The starting design was a 73-residue helical minibinder that lay against its target, SriL03.10c, through helices 1, 2 and 4 and the loop after helix 1. All structures and binding effects described here were inferred by computation, and none was measured.

Target sequence: MVCMGQSAEFGKFLKAMRSRLSPEDIGAVPASGARRVPGLRREEVARLAGVSTDYYVRLEQGRNIHPSRTVLDSVSRALRLSTSEHAHMMDLLENCAASPRSAGQPAQGVRPALRHLLEAVGDVPALVLGRRSDVLAGNPLAFQLFTDFPALPPAERNLTRWLILDPAARELFRDWKTVAAEAAGALRLDVGRHPNDPQANHLVGELAVNSECFRQWWAGHRVASRSAGTVRLHHPAVGDLELNFETLVLPDDPDQMLRAYSARPGSPSSDALALLGSLGAEAGEQQRPAPVVDAADTPAAAGDRE

Starting binder sequence: SVAELERRFQEYVRALFAYLDGDGDPAFARYFAGIEPDEDDALLSPDDQRQELYEQAMDKVVDAYRELKRAKQ

Predicted structure:
């Protein structure tokens, strides 16, 4: 396969990256007198990369060139490309050579033992979050507390998406703006660590189209997400809750984390969690043989009870 | 084509991420957004130049995403 169309885009990229550099950036000082050409000349880049000027000119023109990995690395260093810029350069050549392959991430799995742990701690709301804050697993109490993620379409099983776009999340979190802004910041950091994740990019696009707040939060400085802290909720079924959360990372899969929420023992929040769990169990019991309210989703139903 | 719109959308988002990570510079972001250098850029503070470029790049992301979604309907 010949890289004709992609070679033109590759050349434009090289020219743009060359034009931003100055002799000072490469440790050269021009003779007395103003330098007339902004950026490095093609011959200067060629010299730094160890290729002939004619060869480099053909690279920029997009002409029928199949540079070796060694040449590409030398050009990348000569142009002082960042990791992201180098990755883009390689993508321009890869797209030209073959149809797009999976540049995305492998599917995310939850180890069976971790799923068993979630079930064993059934009175502590807990979620397993993956890349992009995808909700990979959780126990029934977490789904009653937040939303029934398994009932959502797979593409919508994402904590950040639900938090920012779903009106129920805005009503649930008393400090919603703070919590949502932290989630947007965490997404920005996570996407930066995984630049070839197409699903992350679709999430960003969806959030940006549907939330002006997201566009504003995402522009800000990187914000470290909290690994522990407090959330204050106004739950439709059980009223106000103040819960502490802790985040545990998996040593063998640093993109997965377990987040657990707990109430102070003996507090009104502890009573509210117990009540929430009881309401879920009663709804499940009532769906057996009797003619029945289908109550599996009712923990999030609009109730004015406290 | 839908595949071409998808590739373009992915490239715009990647350029925005590279810029926000601090590793990219305005030339890289302008390359993706198709933005020619503005002679008035030299009059803006560095923070204002970064904010202006962010807004333009994000607009490209939003427009590309909308176009992609329409083509998939």
């Amino acid at each position: 396969m010949v890289c004709m169309g992609q070679s033109a885009e590759f050349g434009k990229f090289l020219k743009a990256m060359r034009s931003r550099l100055s002799p000072e950036d490469i440790g050269a000082v021009p003779a007395s007198g103003a330098r007339r050409v902004p950026g490095l000349r093609r011959e200067e880049v060629a010299r730094l990369a160890g290729v002939s000027t004619d060869y480099y000119v053909r690279l920029e023109q997009g002409r029928n060139i199949h540079p070796s990995r060694t040449v590409l690395d030398s050009v990348s260093r000569a142009l002082r490309l960042s990791t992201s810029e180098h990755a883009h350069m390689m993508d321009l050549l890869e797209n030209c050579a073959a149809s797009p392959r999976s540049a995305g991430q492998p599917a995310q799995g939850v180890r069976p033992a971790l799923r068993h742990l979630l079930e064993a701690v059934g009175d502590v709301p807990a979620l397993v979050l993956g890349r992009r804050s995808d909700v990979l697993a959780g126990n029934p109490l977490a789904f009653q507390l937040f939303t029934d993620f398994p009932a959502l379409p797979p593409a919508e099983r994402n904590l950040t998406r639900w938090l920012i776009l779903d009106p129920a999340a805005r009503e649930l979190f008393r400090d919603w703006k703070t919590v949502a802004a932290e989630a947007a910041g965490a997404l920005r950091l996570d996407v930066g660590r995984h630049p070839n994740d197409p699903q992350a990019n679709h999430l960003v696009g969806e959030l940006a189209v549907n939330s002006e707040c997201f566009r504003q939060w995402w522009a800000g400085h990187r914000v470290a997400s909290r690994s522990a802290g407090t959330v204050r909720l106004h739950h439709p079924a059980v009223g106000d809750l103040e819960l502490n959360f802790e985040t545990l990372v998996l040593p063998d899969d640093p993109d997965q984390m377990l987040r657990a929420y707990s109430a102070r023992p003996g507090s009104p929040s502890s009573d509210a969690l117990a009540l929430l769990g009881s309401l879920g169990a009663e709804a499940g019991e009532q769906q057996r043989p009797a003619p029945v309210v289908d109550a599996a989703d009712t923990p999030a139903a609009a109730g004015d009870r406290e | 084509s839908v595949a071409e719109l998808e590739r373009r959308f992915q490239e715009y988002v990647r350029a925005l991420f590279a810029y926000l990570d601090g590793d990219g510079d305005p030339a890289f972001a302008r390359y993706f957004a198709g933005i020619e250098p503005d002679e008035d850029d030299a009059l803006l503070s560095p923070d204002d130049q970064r904010q202006e470029l962010y807004e333009q790049a994000m607009d490209k992301v939003v427009d590309a995403y909308r176009e992609l979604k329409r083509a998939k309907q």

On binder helix 1, Glu6, Phe9, Gln10 and Val13 gathered around target Asn201 and His202, while binder Leu16, Phe17 and Leu20 met target Trp218. On helix 2, Phe28 and Tyr31 covered a patch around target Phe13. Helix 4 laid Tyr54, Met58, Val62 and Tyr65 along the target stretch from His202 to Ala219. Each mutant was built on, and compared with, the best design up to that point, called the parent sequence.

Q10H+D23E appeared inconsequential for predicted binding. Binder His10 packed against target Pro198 and Asn201 and hydrogen-bonded to the latter, as glutamine had, suggesting that either polar side chain could fill this role. Binder Glu23 only grazed target Arg222, where aspartate had made no lasting contact. The parent sequence was retained.

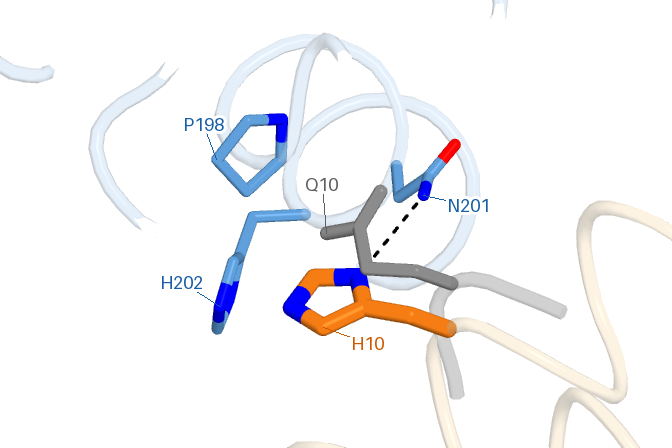
Q10H beside target Pro198, Asn201 and His202, with the old side chain in gray, the new one in orange and target residues in blue. Here and below, any dashes link polar atoms that lie close in one sampled model; the text goes by what most predictions agree on, which may be fewer bonds.

For F9L, the predicted direction of binding was downward. Binder Phe9 had rested on target Asn201, His202 and Gly205, but leucine no longer reached Gly205, and binder Gln10 lost its hydrogen bond to target Asn201. Glycine leaves a shallow hollow on a helix, which the broad ring probably covered better. The mutation was dropped.

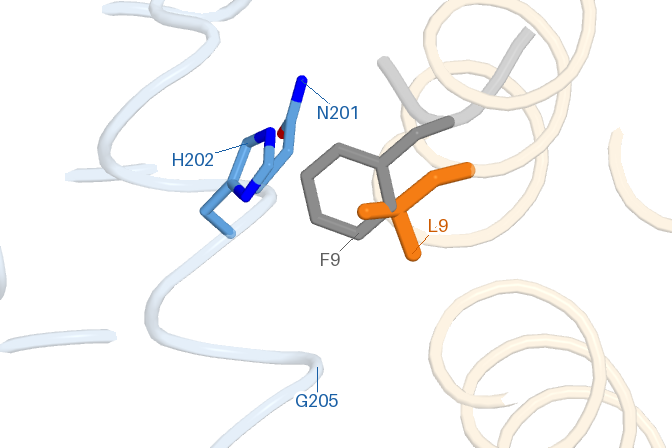
F9L with target Asn201, His202 and Gly205.

With F9Q+A27R+F32L, the mutant ranked far below the parent sequence in predicted binding and was set aside. It could not be placed reliably on the target, so its contacts were unknown. The mutations removed the binder's rings from target Gly205 and His88 and put a positive charge where binder Ala27 had touched target Arg20. Any of these could have contributed.

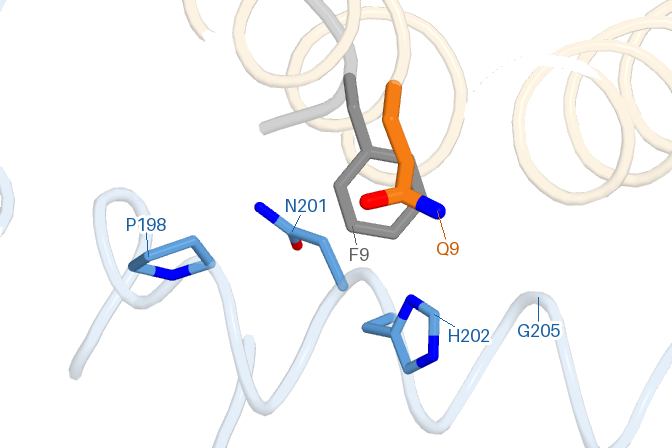
F9Q with target Pro198, Asn201, His202 and Gly205.

With F17L+Y54F, the binder was predicted to hold the target far less firmly, and no dependable arrangement emerged. In the parent sequence, Phe17 packed against target Val191 and Trp218, and Tyr54 hydrogen-bonded to the backbone of target Arg215. Phenylalanine lacks the hydroxyl for such a bond, a plausible cost, although the two mutations were not separated. Neither was kept.

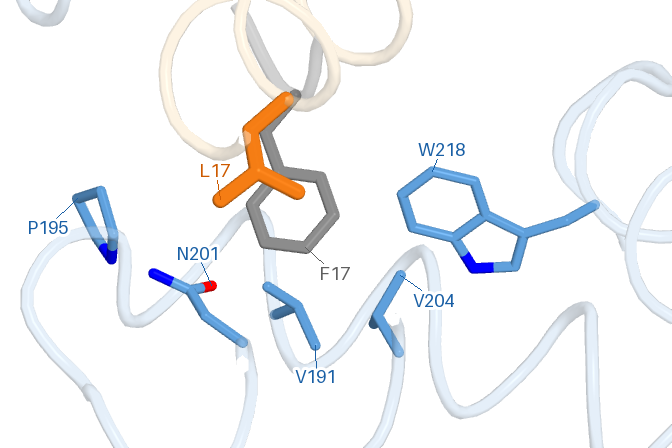
F17L overlaid on the parent pose, near target Val191, Pro195 and Trp218.

Compared with the parent sequence, the Y65R mutant showed a large loss of predicted affinity and was discarded. Binder Tyr65 had spanned target His202, Gly205, Glu206 and Val209. Arginine might in principle have paired with that glutamate, but the mutant had no well-defined position on the target, suggesting that this surface needed the flat ring more than a complementary charge.

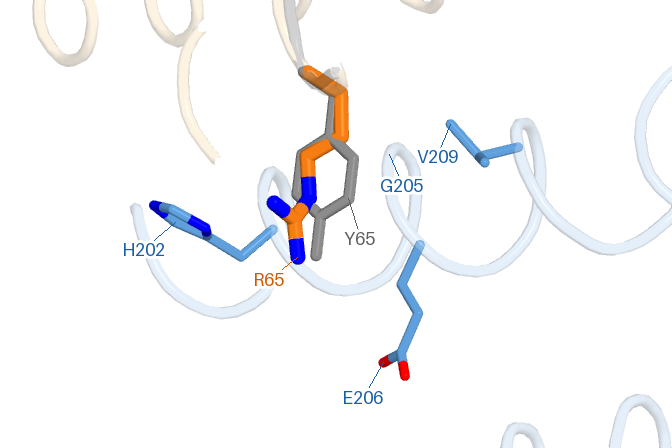
Y65R overlaid on the parent pose, with target His202, Gly205, Glu206 and Val209.

E11R+L16K+Y31E appeared strongly unfavorable to modelled binding and was not carried forward. Binder Tyr31 had packed against target Lys12, Phe13 and Ala16 and hydrogen-bonded to the backbone of target Glu9, whereas glutamate merely brushed target Lys12. Binder Lys16 kept little of leucine's contact with target Trp218, and binder Arg11, replacing a glutamate near target Glu9, scarcely reached target Asn95. The salt bridge from binder Asp25 to target Arg20 also disappeared. Putting charges at two packing positions was a likely cause.

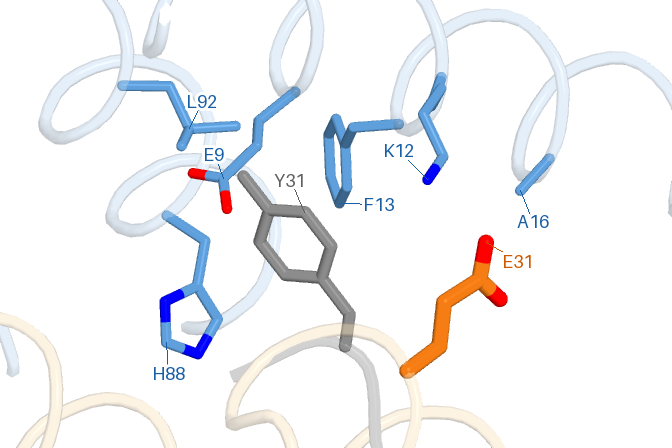
Y31E among target Glu9, Lys12, Phe13 and Ala16.

For E11R alone, predicted binding moved sharply upward, and this mutant became the parent sequence. Binder Glu11 had sat close to the like-charged target Glu9. Arginine formed a salt bridge with that residue and packed against target Asp91 and Leu92, apparently turning repulsion into attraction at an acidic patch. This pointed to L16K, Y31E or both as the source of the preceding loss.

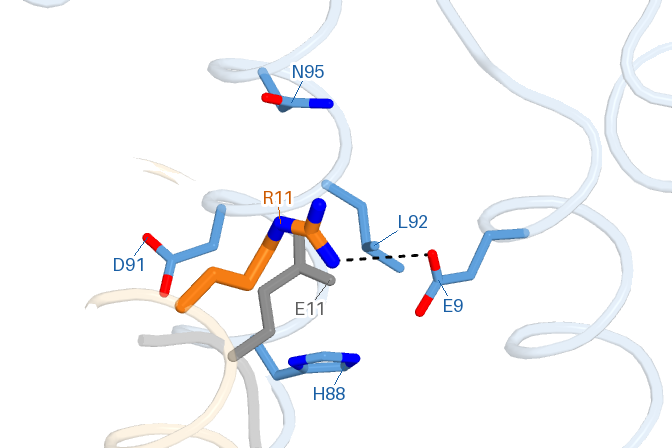
E11R with target Glu9, His88, Asp91, Leu92 and Asn95.

With F9W+D25M, the mutant ranked far below the new parent sequence in computed binding and was rejected. No trustworthy complex was obtained. Tryptophan may have been too bulky for the site that binder Phe9 occupied over target Gly205. Methionine removed the charge of binder Asp25 from beside target Glu85, but could not replace its salt bridge to target Arg20.

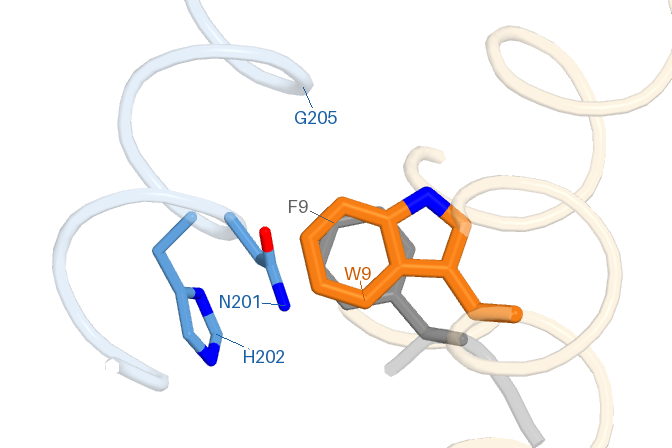
F9W overlaid on the parent pose, with target Asn201, His202 and Gly205.

With Q10I+A15H+V62D, the binder was expected to grip the target much less firmly, and its placement was uncertain. Isoleucine could not supply the side-chain hydrogen bonds of binder Gln10 to target Asn201 and the Pro198 backbone. Histidine added bulk where binder Ala15 met target His88, and aspartate brought a charge to where binder Val62 lay on the nonpolar target Ala208 and Val209. All three were plausible liabilities, and none was kept.

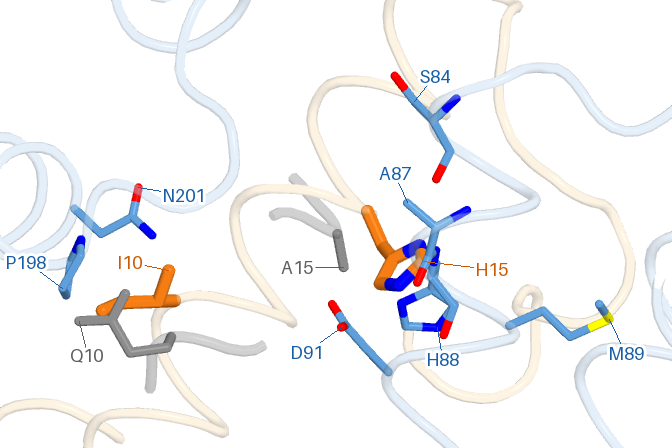
Q10I and A15H overlaid on the parent pose, near target His88, Asp91, Pro198 and Asn201.

Relative to the parent sequence, F17N+F32V showed a gain in predicted affinity, and both mutations were carried forward. Binder Phe17 had by then been packing against target Arg188, Val191 and Gly192, while asparagine instead hydrogen-bonded to target Trp218. Nearby, binder Asp21 gained a salt bridge to target Arg188, which lost its contact with binder Leu20. Binder position 32 had no persistent contact before or after, so the new polar interactions around position 17 were the likelier explanation, though neither mutation was tested alone.

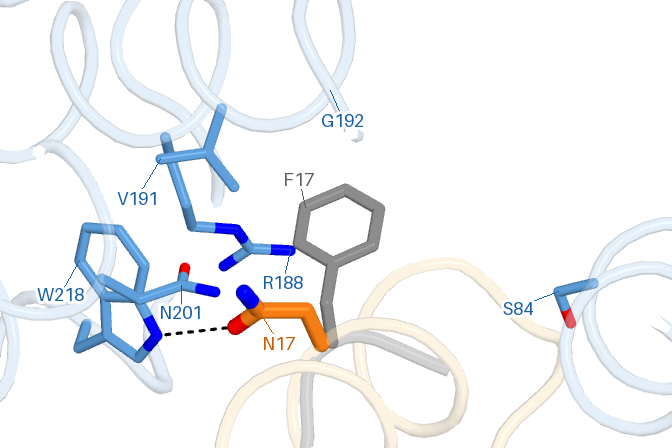
F17N among target Arg188, Val191, Gly192 and Trp218.

For E6I+V62P, computed binding went steeply downward, and the parent sequence stood. The mutant gave no reliable binding geometry. Isoleucine could not reproduce the hydrogen bond from binder Glu6 to target His202. Proline, which lacks a backbone amide hydrogen, may have distorted helix 4 just where binder Val62 met target Ala208 and Val209.

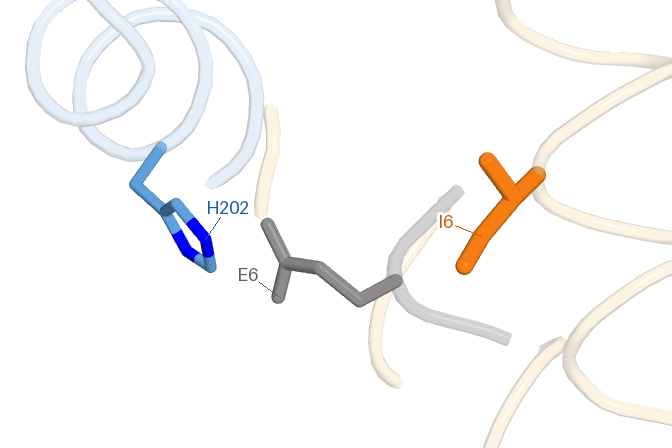
E6I overlaid on the parent pose, beside target His202.

With V13T+A18K, the mutant ranked below the parent sequence as a predicted binder and was not adopted. Binder Thr13 still touched target Asn201, as valine had. Binder Lys18 lay against target His88, but the backbone hydrogen bond from Ala18 to target Ser84 was gone, as was the bond from binder Tyr31 to target His88. The long lysine may have disturbed this patch, although a cost from the more polar threonine could not be excluded.

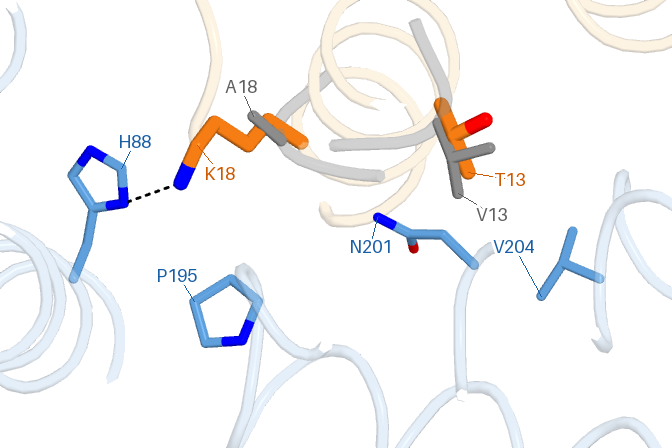
A18K and V13T, with the parent binder overlaid on the mutant pose, near target His88, Pro195, Asn201 and Val204.

With D48E, the binder was predicted to hold the target about as firmly as before. Neither acidic side chain made a stable target contact from this position on helix 4, and the parent sequence was left unchanged.

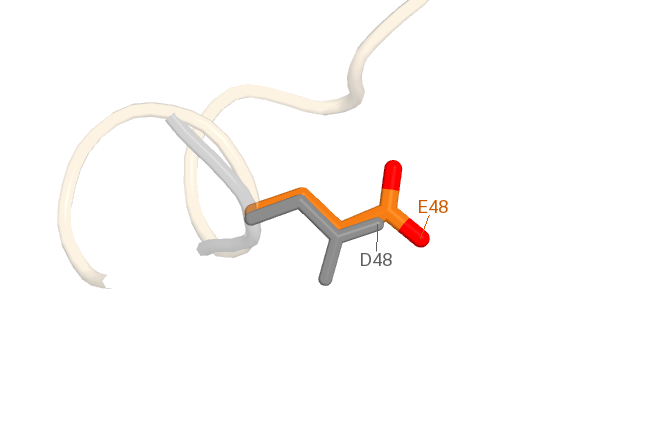
D48E, with no target residue near enough to be drawn.

Against the parent sequence, Y54H+Y65N showed a large loss of computed affinity and was dropped. Its contacts could not be assigned with confidence. The shorter histidine may not have reached the backbone of target Arg215, and asparagine offered little of the surface that binder Tyr65 spread from target His202 to Val209. The result was consistent with Y65R, although the share of each mutation remained unresolved.

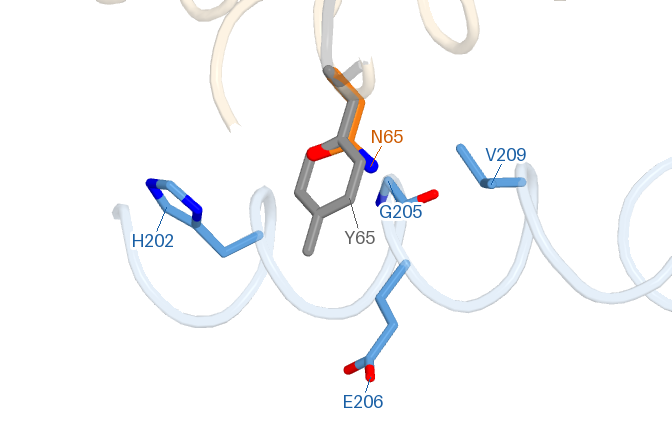
Y65N overlaid on the parent pose, with target His202, Gly205, Glu206 and Val209.

G24A+A27D+V62I, placed in the parent sequence, appeared favorable to predicted binding, and all three mutations were kept. Binder Ala24 packed against target Glu85, where glycine had made no consistent contact. Binder Asp27 stayed against target Arg20, now with a complementary charge but no modelled salt bridge. Binder Ile62 retained valine's contacts with target Ala208 and Val209 while offering more nonpolar surface. Elsewhere, binder Arg11 gained a salt bridge to target Asp91 and left target Leu92. No single mutation could be credited.

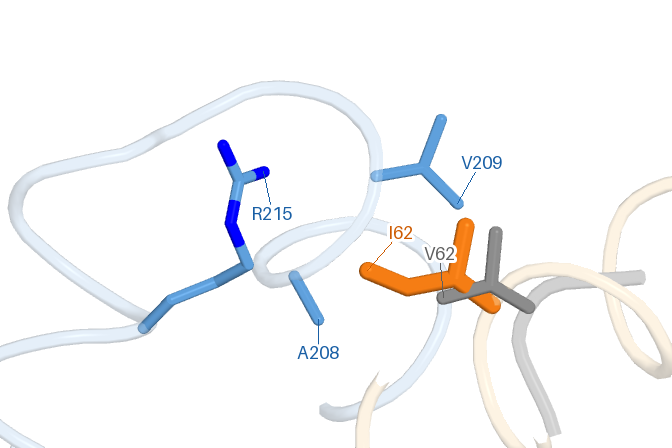
V62I with target Ala208, Val209 and Arg215.

This mutant was the best design overall. It carried E11R+F17N+G24A+A27D+F32V+V62I, had a confidently modelled interface and ranked far above the starting design in predicted binding.

Final binder sequence: SVAELERRFQRYVRALNAYLDGDADPDFARYVAGIEPDEDDALLSPDDQRQELYEQAMDKVIDAYRELKRAKQ

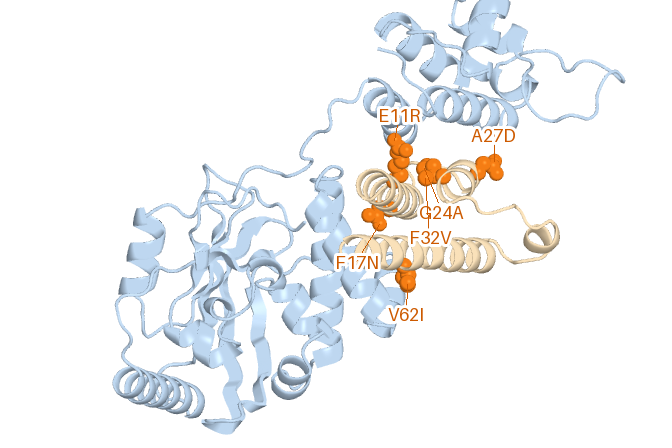
The final complex, with the target in pale blue, the binder in pale orange and side chains that differ from the start as orange spheres.

Taken together, the predictions favored aromatic rings at binder Phe9 and Tyr65 over target His202 and Gly205, with valine or isoleucine at binder position 62 against target Ala208 and Val209. The clearest single preference was for arginine at binder position 11, facing the acidic patch of target Glu9 and Asp91. On the weaker evidence of combined mutations, they favored hydrogen-bonding side chains at binder positions 6, 10, 17 and 54, directed at target His202, Asn201, Trp218 and the Arg215 backbone, respectively. They also favored acidic residues at binder positions 25 and 27 near target Arg20, and binder Tyr31 alongside the unvaried Phe28 over target Phe13. They argued against replacing the rings at binder positions 9 and 65 or leaving an acid at position 11 and, more tentatively, against charges on nonpolar packing sites and proline within helix 4.